# Side-chain replacements in a minibinder against a *Moraxella pluranimalium* 2OG-Fe(II) oxygenase

The target, a 2OG-Fe(II) oxygenase or one domain of it, had the sequence: MLDDFLHTGVMVVDDCFGADAVRALQTESGYIDYKDAHLTHGEREVSIRGDRIRWIDDACPVGLRYLASIESLGRYFNAVFYAGIRRCEAHYACYPSGFGYQWHKDNPAGRDERVISAVYYLNDDWTDSDGGAILVVDKLGNEQKLLPKANRLVLFDSDLLHQVNITHRTRFSIATWMRRDDDVL

The starting 90-residue minibinder had the sequence: MKSRYEELLKLMLGLARMTFVVQELKERLRRRRKDDDDKKKDDDDDDDDEDDDDDDDEDIEKLEEAIKMKKELMKMLQKLIKEDQEEKKQ

Predicted complex (target, then binder):
């Protein structure tokens, strides 16, 4: 699994947190206020990016626990792989039925601040017929299709091309980036 | 060598999981302290010293245990990283 990450740039961790953590994150994801997500230059284009998001801040105490855990994981990646991770950011995401996110990289052209993308999924009882899979083109050129199953953490190199297939159910997740830039002044 | 990567992943994930637990317990203790302060401001002469402090003591013990476990996992991870580095010097 960790060795697969080195070769493919993709790692899948099922049953990532304990049951109480999953339930707490699911509960918070259900009551926070979401806003429309925008493209890199600030435009909203739902045919390209159809999620609504909530950046995790002081009003998201359970999300802050999740973010602290990912920051801890980033420090361990630094110790093992010289990853150069300096900070993390995360937002909840909600895709209504009928929406997805077209092929993109989390580092658009000319950007390299993001090192590892991590998406944590919150959806119980998800099947293939529900749609909403993330598709990631790995470093070997293979397309990996992953269902957004509750308590699954998918980590991938932020330079990998990926998309979210059209979902047929409301789809909840936390999108997370481990970043190399220093935002401290 | 390959089993080492599985062991490293398990330790890294264990540390991340314990971080979640530590933060949850700290928040629960912080929230309970605020609630206790608000109840003490309600001076209705109830001298019932029924012990809400038992819940605090239990959470403090759980927090101390979680921090201890996190330190032990970190020590094990550091040992594996050193062993991996020594093998790669060959």
């Amino acid at each position: 699994m960790l060795d697969d990450f080195l070769h493919t740039g993709v790692m899948v961790v099922d049953d990532c947190f304990g049951a109480d953590a999953v339930r707490a994150l699911q509960t918070e994801s259900g009551y926070i206020d979401y806003k429309d997500a925008h493209l890199t230059h600030g435009e909203r284009e739902v045919s390209i990016r159809g999620d609504r998001i909530r950046w995790i801040d002081d009003a998201c105490p359970v999300g802050l626990r999740y973010l602290a855990s990912i920051e801890s994981l980033g420090r361990y990646f630094n110790a093992v792989f010289y990853a150069g991770i300096r900070r993390c950011e995360a937002h909840y995401a909600c895709y209504p039925s009928g929406f997805g996110y077209q092929w993109h990289k989390d580092n658009p052209a000319g950007r390299d601040e993001r090192v590892i993308s991590a998406v944590y999924y919150l959806n119980d009882d998800w099947t293939d017929s529900d749609g909403g899979a993330i598709l990631v083109v790995d470093k070997l050129g293979n397309e990996q299709k992953l269902l957004p199953k509750a308590n699954r953490l998918v980590l991938f190199d932020s330079d990998l091309l990926h998309q979210v297939n059209i979902t047929h159910r409301t789809r909840f997740s936390i999108a997370t980036w481990m970043r190399r830039d220093d935002d401290v002044l | 060598m390959k089993s080492r990567y599985e062991e490293l992943l398990k330790l890294m994930l264990g540390l991340a999981r314990m971080t979640f637990v530590v933060q949850e317990l700290k928040e629960r203790l912080r929230r309970r302290r605020k609630d206790d302060d608000d109840k003490k401001k309600d001076d209705d002469d109830d001298d019932d010293d029924e012990d809400d402090d038992d819940d605090d003591d239990e959470d403090i013990e759980k927090l101390e245990e979680a921090i201890k476990m996190k330190k032990e996992l970190m020590k094990m991870l550091q040992k594996l990283i050193k062993e991996d580095q020594e093998e790669k010097k060959q």

The target site comprised a helical face running from Arg65 to Val80, neighbouring strand residues including Met11 and Val13, the loop from Asp15 to Gly18, and the N-terminus. All structures were generated computationally, and effects on binding were predicted from them rather than measured. Each candidate was built on and compared with the reference, the best design at that point.

## Tyr5Phe and Thr19Tyr

In the binder's first helix, Tyr5 lay against target Leu2 and Leu6, and Thr19 against target Ala68 and Ser69. The candidate carrying Tyr5Phe and Thr19Tyr scored far below the starting design and was discarded. No reliable pose emerged. A large ring at position 19 may have crowded the target helix, although the lost hydroxyl at position 5 could also have mattered.

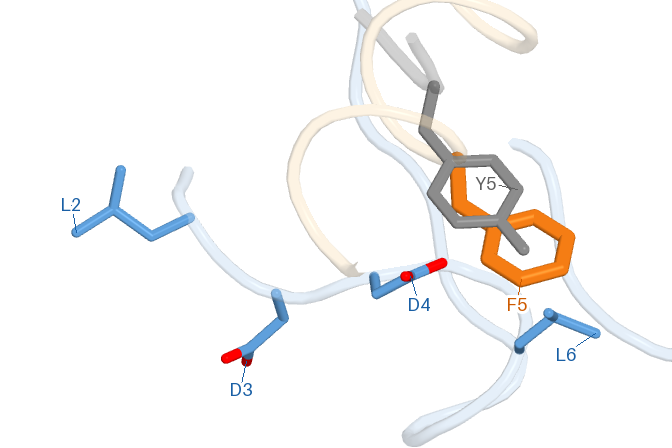
Tyr5Phe near target Leu2, Asp3 and Leu6, with the old side chain gray, the new one orange and target residues blue. Each close-up shows one of several predicted models, with close polar atoms joined by dashes; the text goes by what most predictions agree on, which may be fewer bonds.

## Met12Leu and Arg17Lys

Binder Met12 touched target Leu73, Tyr76 and Phe77, while binder Arg17 hydrogen-bonded to the target backbone at Asp15 and Cys16. Replacing them with leucine and lysine, respectively, was predicted to diminish binding greatly, and neither was kept. The binder could not be placed with confidence, perhaps because it needed methionine's flexible reach, arginine's multiple hydrogen-bond donors, or both.

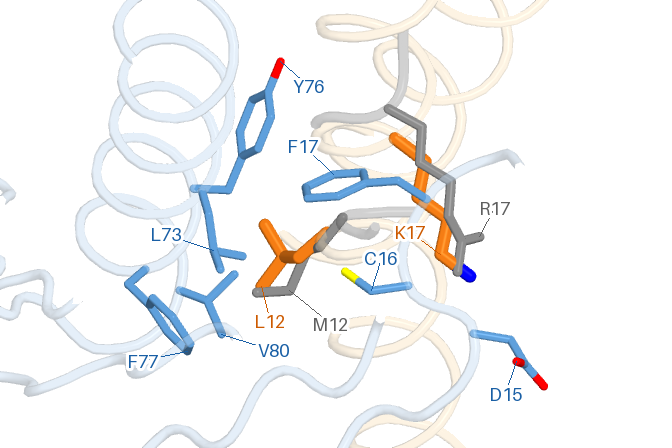
Met12Leu and Arg17Lys with target Asp15, Cys16, Leu73, Tyr76 and Phe77.

## Gln23Glu

Gln23Glu put a negative charge on a binder position that rested against target Arg65. This candidate outperformed the starting design in silico and became the reference. Glu23 kept the contact, binder Glu24 gained a salt bridge to Arg65, and binder Ala16 now reached target Leu73. A more acidic surface probably complemented the arginine better.

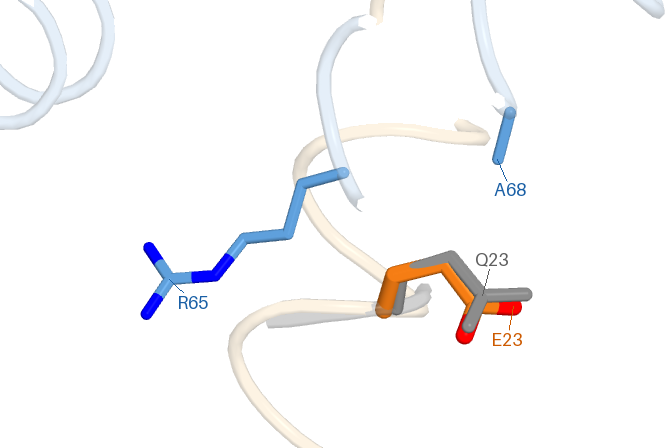
Gln23Glu beside target Arg65 and Ala68.

## Ala16His and Phe20Gln

Binder Ala16 sat against target Ser69 and Leu73, and binder Phe20 among target Phe17, Ala21, Leu25, Arg65 and Tyr66; both made backbone hydrogen bonds to Ser69. With Ala16His and Phe20Gln, the candidate scored far below the reference and was set aside. It had no dependable pose, plausibly because histidine needed more room or glutamine suited a largely hydrophobic pocket poorly.

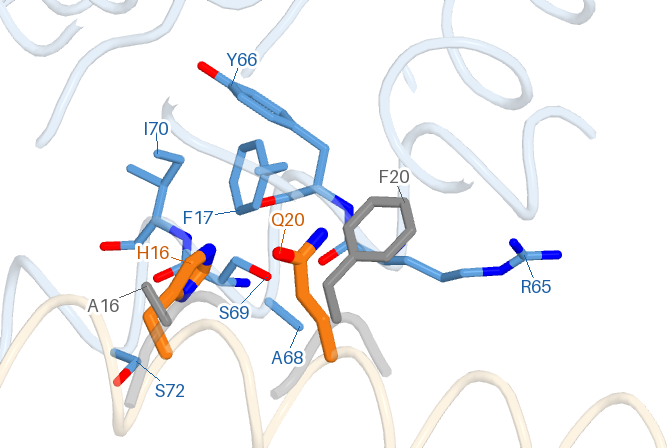
Ala16His and Phe20Gln laid onto the earlier pose, near target Phe17, Tyr66 and Ser69.

## Leu13Met and Phe20Leu

Leu13Met altered the binder residue touching target Val13, and Phe20Leu removed the ring from the pocket beside target Tyr66. The pair underperformed in silico, leaving the reference unchanged. Met13 added a contact with target Leu73, but Leu20 lost target Leu25, Tyr66 and the hydrogen bond to Ser69. An underfilled pocket was a likely cause, although the replacements were not separated.

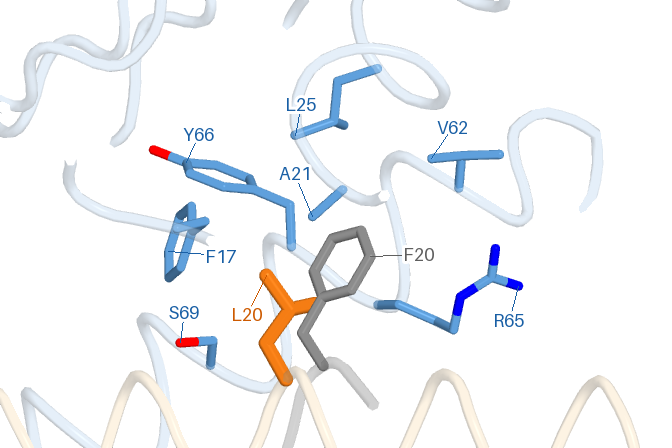
Phe20Leu among target Phe17, Ala21, Leu25, Arg65 and Tyr66.

## Tyr5Arg and Leu13Phe

Binder Tyr5, next to target Leu2 and Leu6, became arginine, and binder Leu13, next to target Val13, became phenylalanine. Together the replacements were predicted to boost binding, and both were carried forward. Arg5 kept Leu2 and formed a salt bridge with target Asp3. Phe13 spanned target Val13, Cys16, Leu73 and Leu153. The charge pair, the fuller packing or both apparently outweighed the loss of binder Arg17's hydrogen bond to target Asp15.

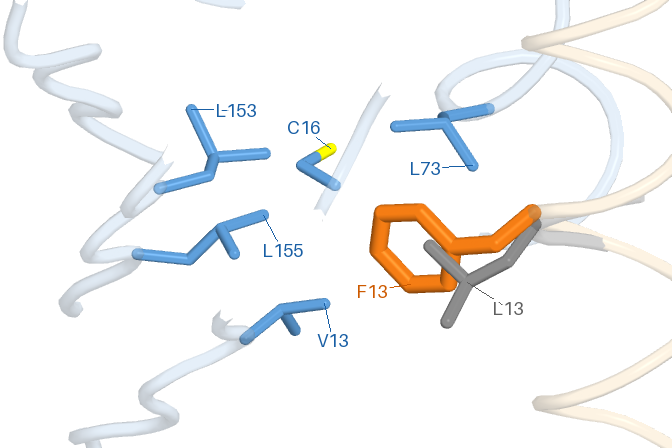
Leu13Phe with target Val13, Cys16, Leu73 and Leu153.

## Arg5Lys and Leu15Gln

Arg5Lys changed the binder's partner for target Asp3, while Leu15Gln made a residue lying on target Tyr76 polar. The candidate scored below the reference and was dropped. Lys5 still touched target Leu2 but lacked the salt bridge, and Gln15 remained on Tyr76. Either the missing charge pair or a less hydrophobic cover for the ring could have been responsible.

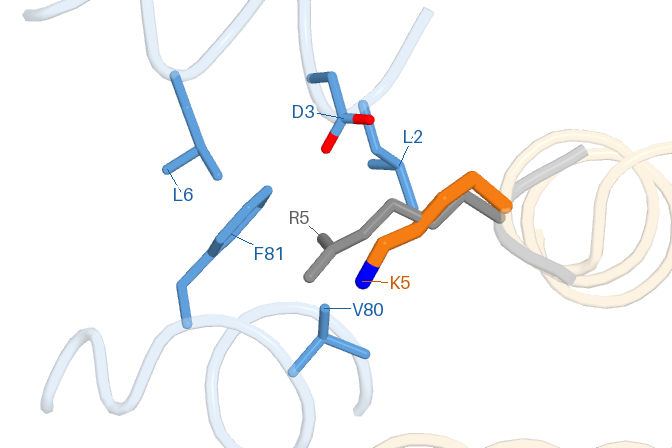
Arg5Lys near target Leu2, Asp3 and Leu6.

## Phe20Gln

Phe20Gln was next made alone, replacing the binder ring that contacted target Ala21, Leu25, Arg65 and Tyr66. Predicted binding diminished sharply, so phenylalanine stayed. Again no trustworthy pose was found. This replacement therefore sufficed for a large loss without Ala16His, suggesting that the pocket required a bulky nonpolar occupant.

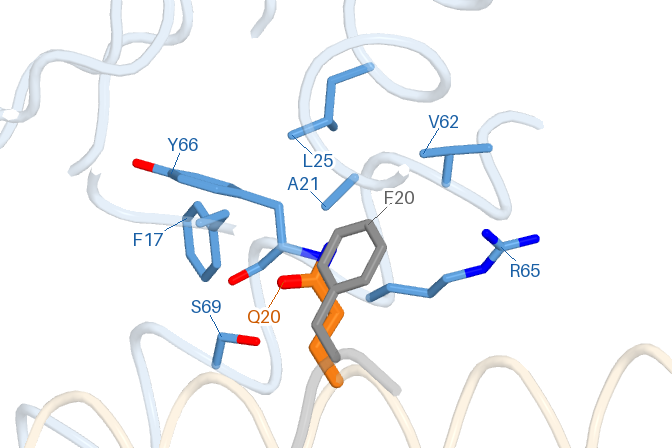
Phe20Gln laid onto the earlier pose, among target Phe17, Ala21, Leu25 and Tyr66.

## Arg5Asn and Leu9Ala

Arg5Asn and Leu9Ala shortened two binder side chains, the first in contact with target Leu2 and Asp3, the second with target Met1 and Met11. This candidate scored above the reference and took its place. Asn5 exchanged the salt bridge for a hydrogen bond to Asp3 and packed against Leu2 and Asp3, while Ala9 touched Met1 and Leu2. Binder Phe13 lost target Leu153. Smaller residues may have accommodated the target's N-terminus better, but neither could be credited alone.

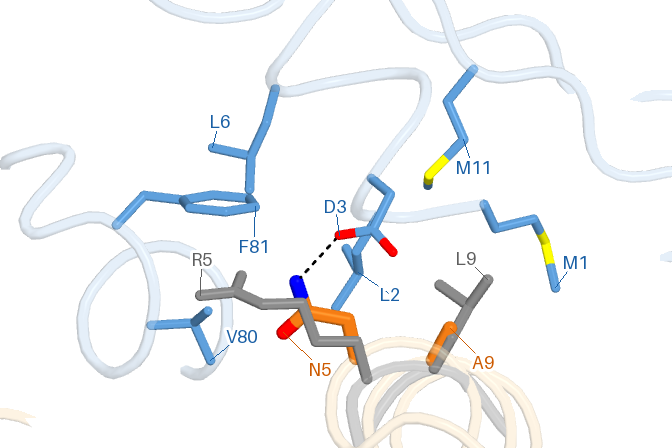
Arg5Asn and Leu9Ala beside target Met1, Leu2, Asp3 and Met11.

## Phe13Arg

Binder Phe13, by now nestled among target Met11, Val13, Cys16 and Leu73, was replaced with arginine. In silico the candidate underperformed the reference, which was retained. Arg13 hydrogen-bonded to the backbone of target Asp14 but gave up the ring's packing, and binder Asn5 lost target Asp3. The polar contact probably could not repay vacating a hydrophobic patch.

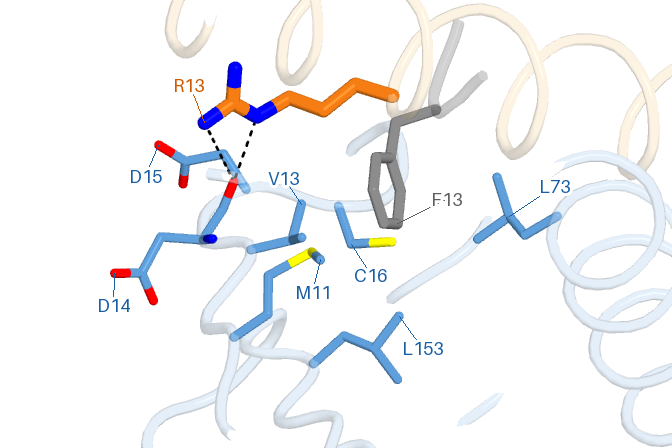
Phe13Arg with target Met11, Val13, Asp14, Cys16 and Leu73.

## Leu8Glu and Ala16Leu

Binder Leu8 only grazed target Leu2 and Val80, whereas binder Ala16 lay directly on target Ser69 and Leu73. Combining Leu8Glu with Ala16Leu was predicted to diminish binding, and the pair was not adopted. Glu8 hydrogen-bonded to target Tyr76, and Leu16 kept Ser69 but traded Leu73 for target Phe17. Binder Met12 and Phe13 lost target Phe77 and Met11, respectively. Added bulk at position 16 may have disturbed neighbouring packing, though the new charge could also have carried a cost.

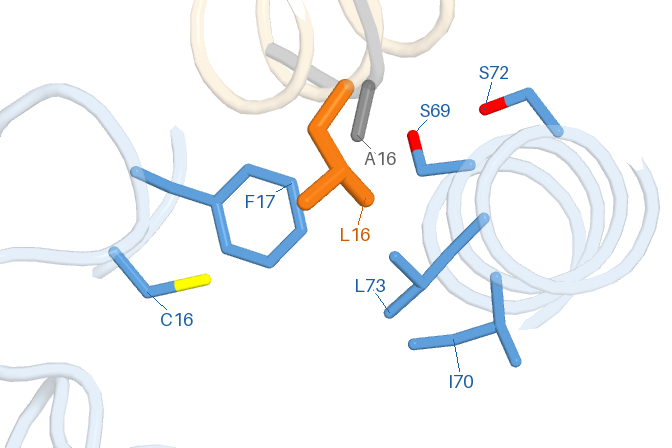
Ala16Leu near target Phe17, Ser69 and Leu73.

## Leu77Pro

In the binder's second helix, Leu77Pro replaced a residue that leaned on target Tyr76. The candidate scored far below the reference and went no further. Pro77 still touched Tyr76, although binder Ile81 no longer did. Proline lacks the amide hydrogen used in helical hydrogen bonding, so it probably strained this helix.

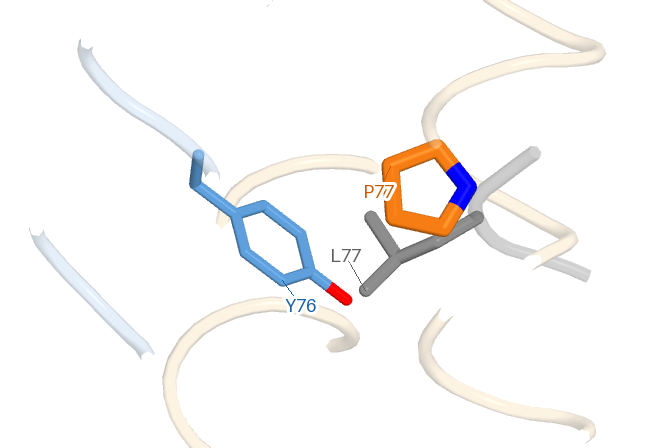
Leu77Pro beside target Tyr76.

## Leu15His

Binder Leu15, another neighbour of target Tyr76, became histidine. Predicted binding was essentially unchanged, and the reference kept leucine. His15 stayed on Tyr76 and added a hydrogen bond to target Ser72, which perhaps only offset the cost of partly burying a polar ring.

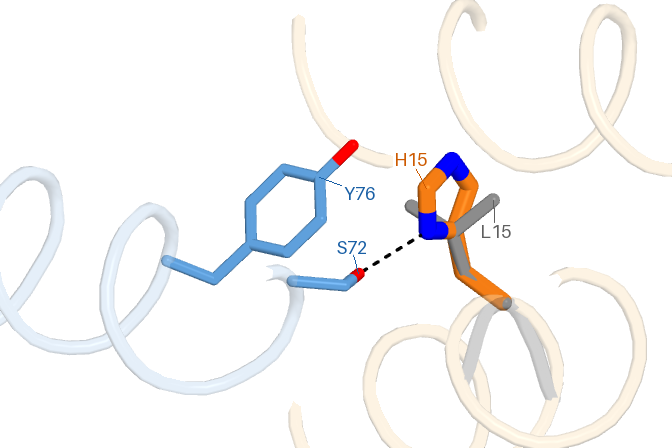
Leu15His with target Ser72 and Tyr76.

## Asp44Pro and Lys89His

Asp44Pro lay in a binder loop and Lys89His at the end of the second helix, where neither original residue touched the target consistently. The candidate scored about level with the reference and was not taken forward. The new residues also made no lasting target contact, which likely explained the neutral result.

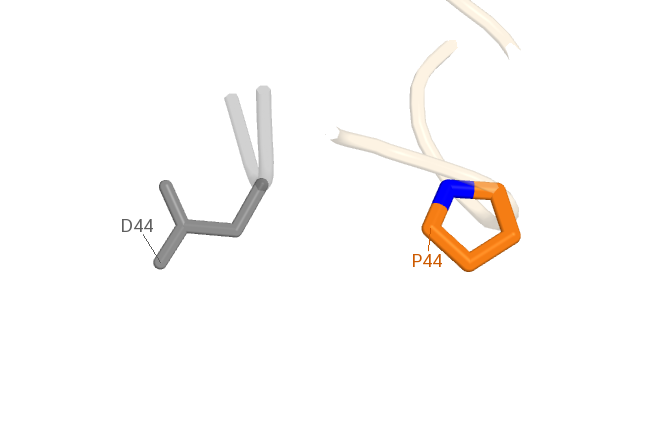
Asp44Pro, with the old binder laid onto the new pose and no target residue near enough to draw.

## Arg17Ile and Ile81Tyr

Binder Arg17 hydrogen-bonded to the backbone of target Cys16 and touched target Phe17, while binder Ile81 met target Tyr76 and Ala79. The candidate with Arg17Ile and Ile81Tyr underperformed heavily in silico, and the reference stood. No credible pose was obtained. Isoleucine's side chain cannot donate a hydrogen bond, and tyrosine may have been too large at position 81, but their contributions remained unresolved.

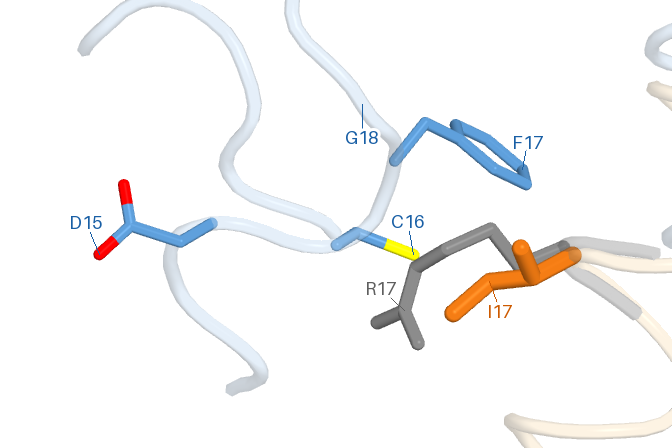
Arg17Ile near target Asp15, Cys16, Phe17 and Gly18.

## The final design and the target's preferences

The best design carried Tyr5Asn, Leu9Ala, Leu13Phe and Gln23Glu. It scored far above the starting design and had a confidently predicted interface.

Its sequence was: MKSRNEELAKLMFGLARMTFVVEELKERLRRRRKDDDDKKKDDDDDDDDEDDDDDDDEDIEKLEEAIKMKKELMKMLQKLIKEDQEEKKQ

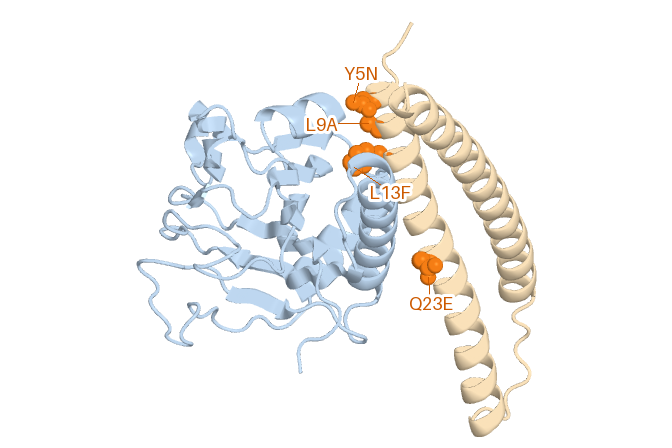
The final complex, with the target pale blue, the binder pale orange and side chains that differ from the start as orange spheres.

The predictions favored an interface carried by the binder's first helix, with phenylalanine at position 13 against target Val13 and Leu73, and at position 20 in the pocket beside target Leu25 and Tyr66. At one end they favored acidic binder residues around target Arg65, where Glu23 and Glu24 packed and Glu27 formed the final salt bridge. At the other they favored the compact binder pair Asn5 and Ala9 against the target's N-terminus. Binder Met12, Leu15, Leu77 and Ile81 gave target Tyr76 a nonpolar surround, with histidine tolerated at position 15.

The clearest choices to avoid were arginine at binder position 13, glutamine at 20 and proline at 77. The predictions also supported keeping flexible Met12, small Ala16 and Thr19, and hydrogen-bonding Arg17 in the binder, though less firmly, because each was changed only alongside another residue.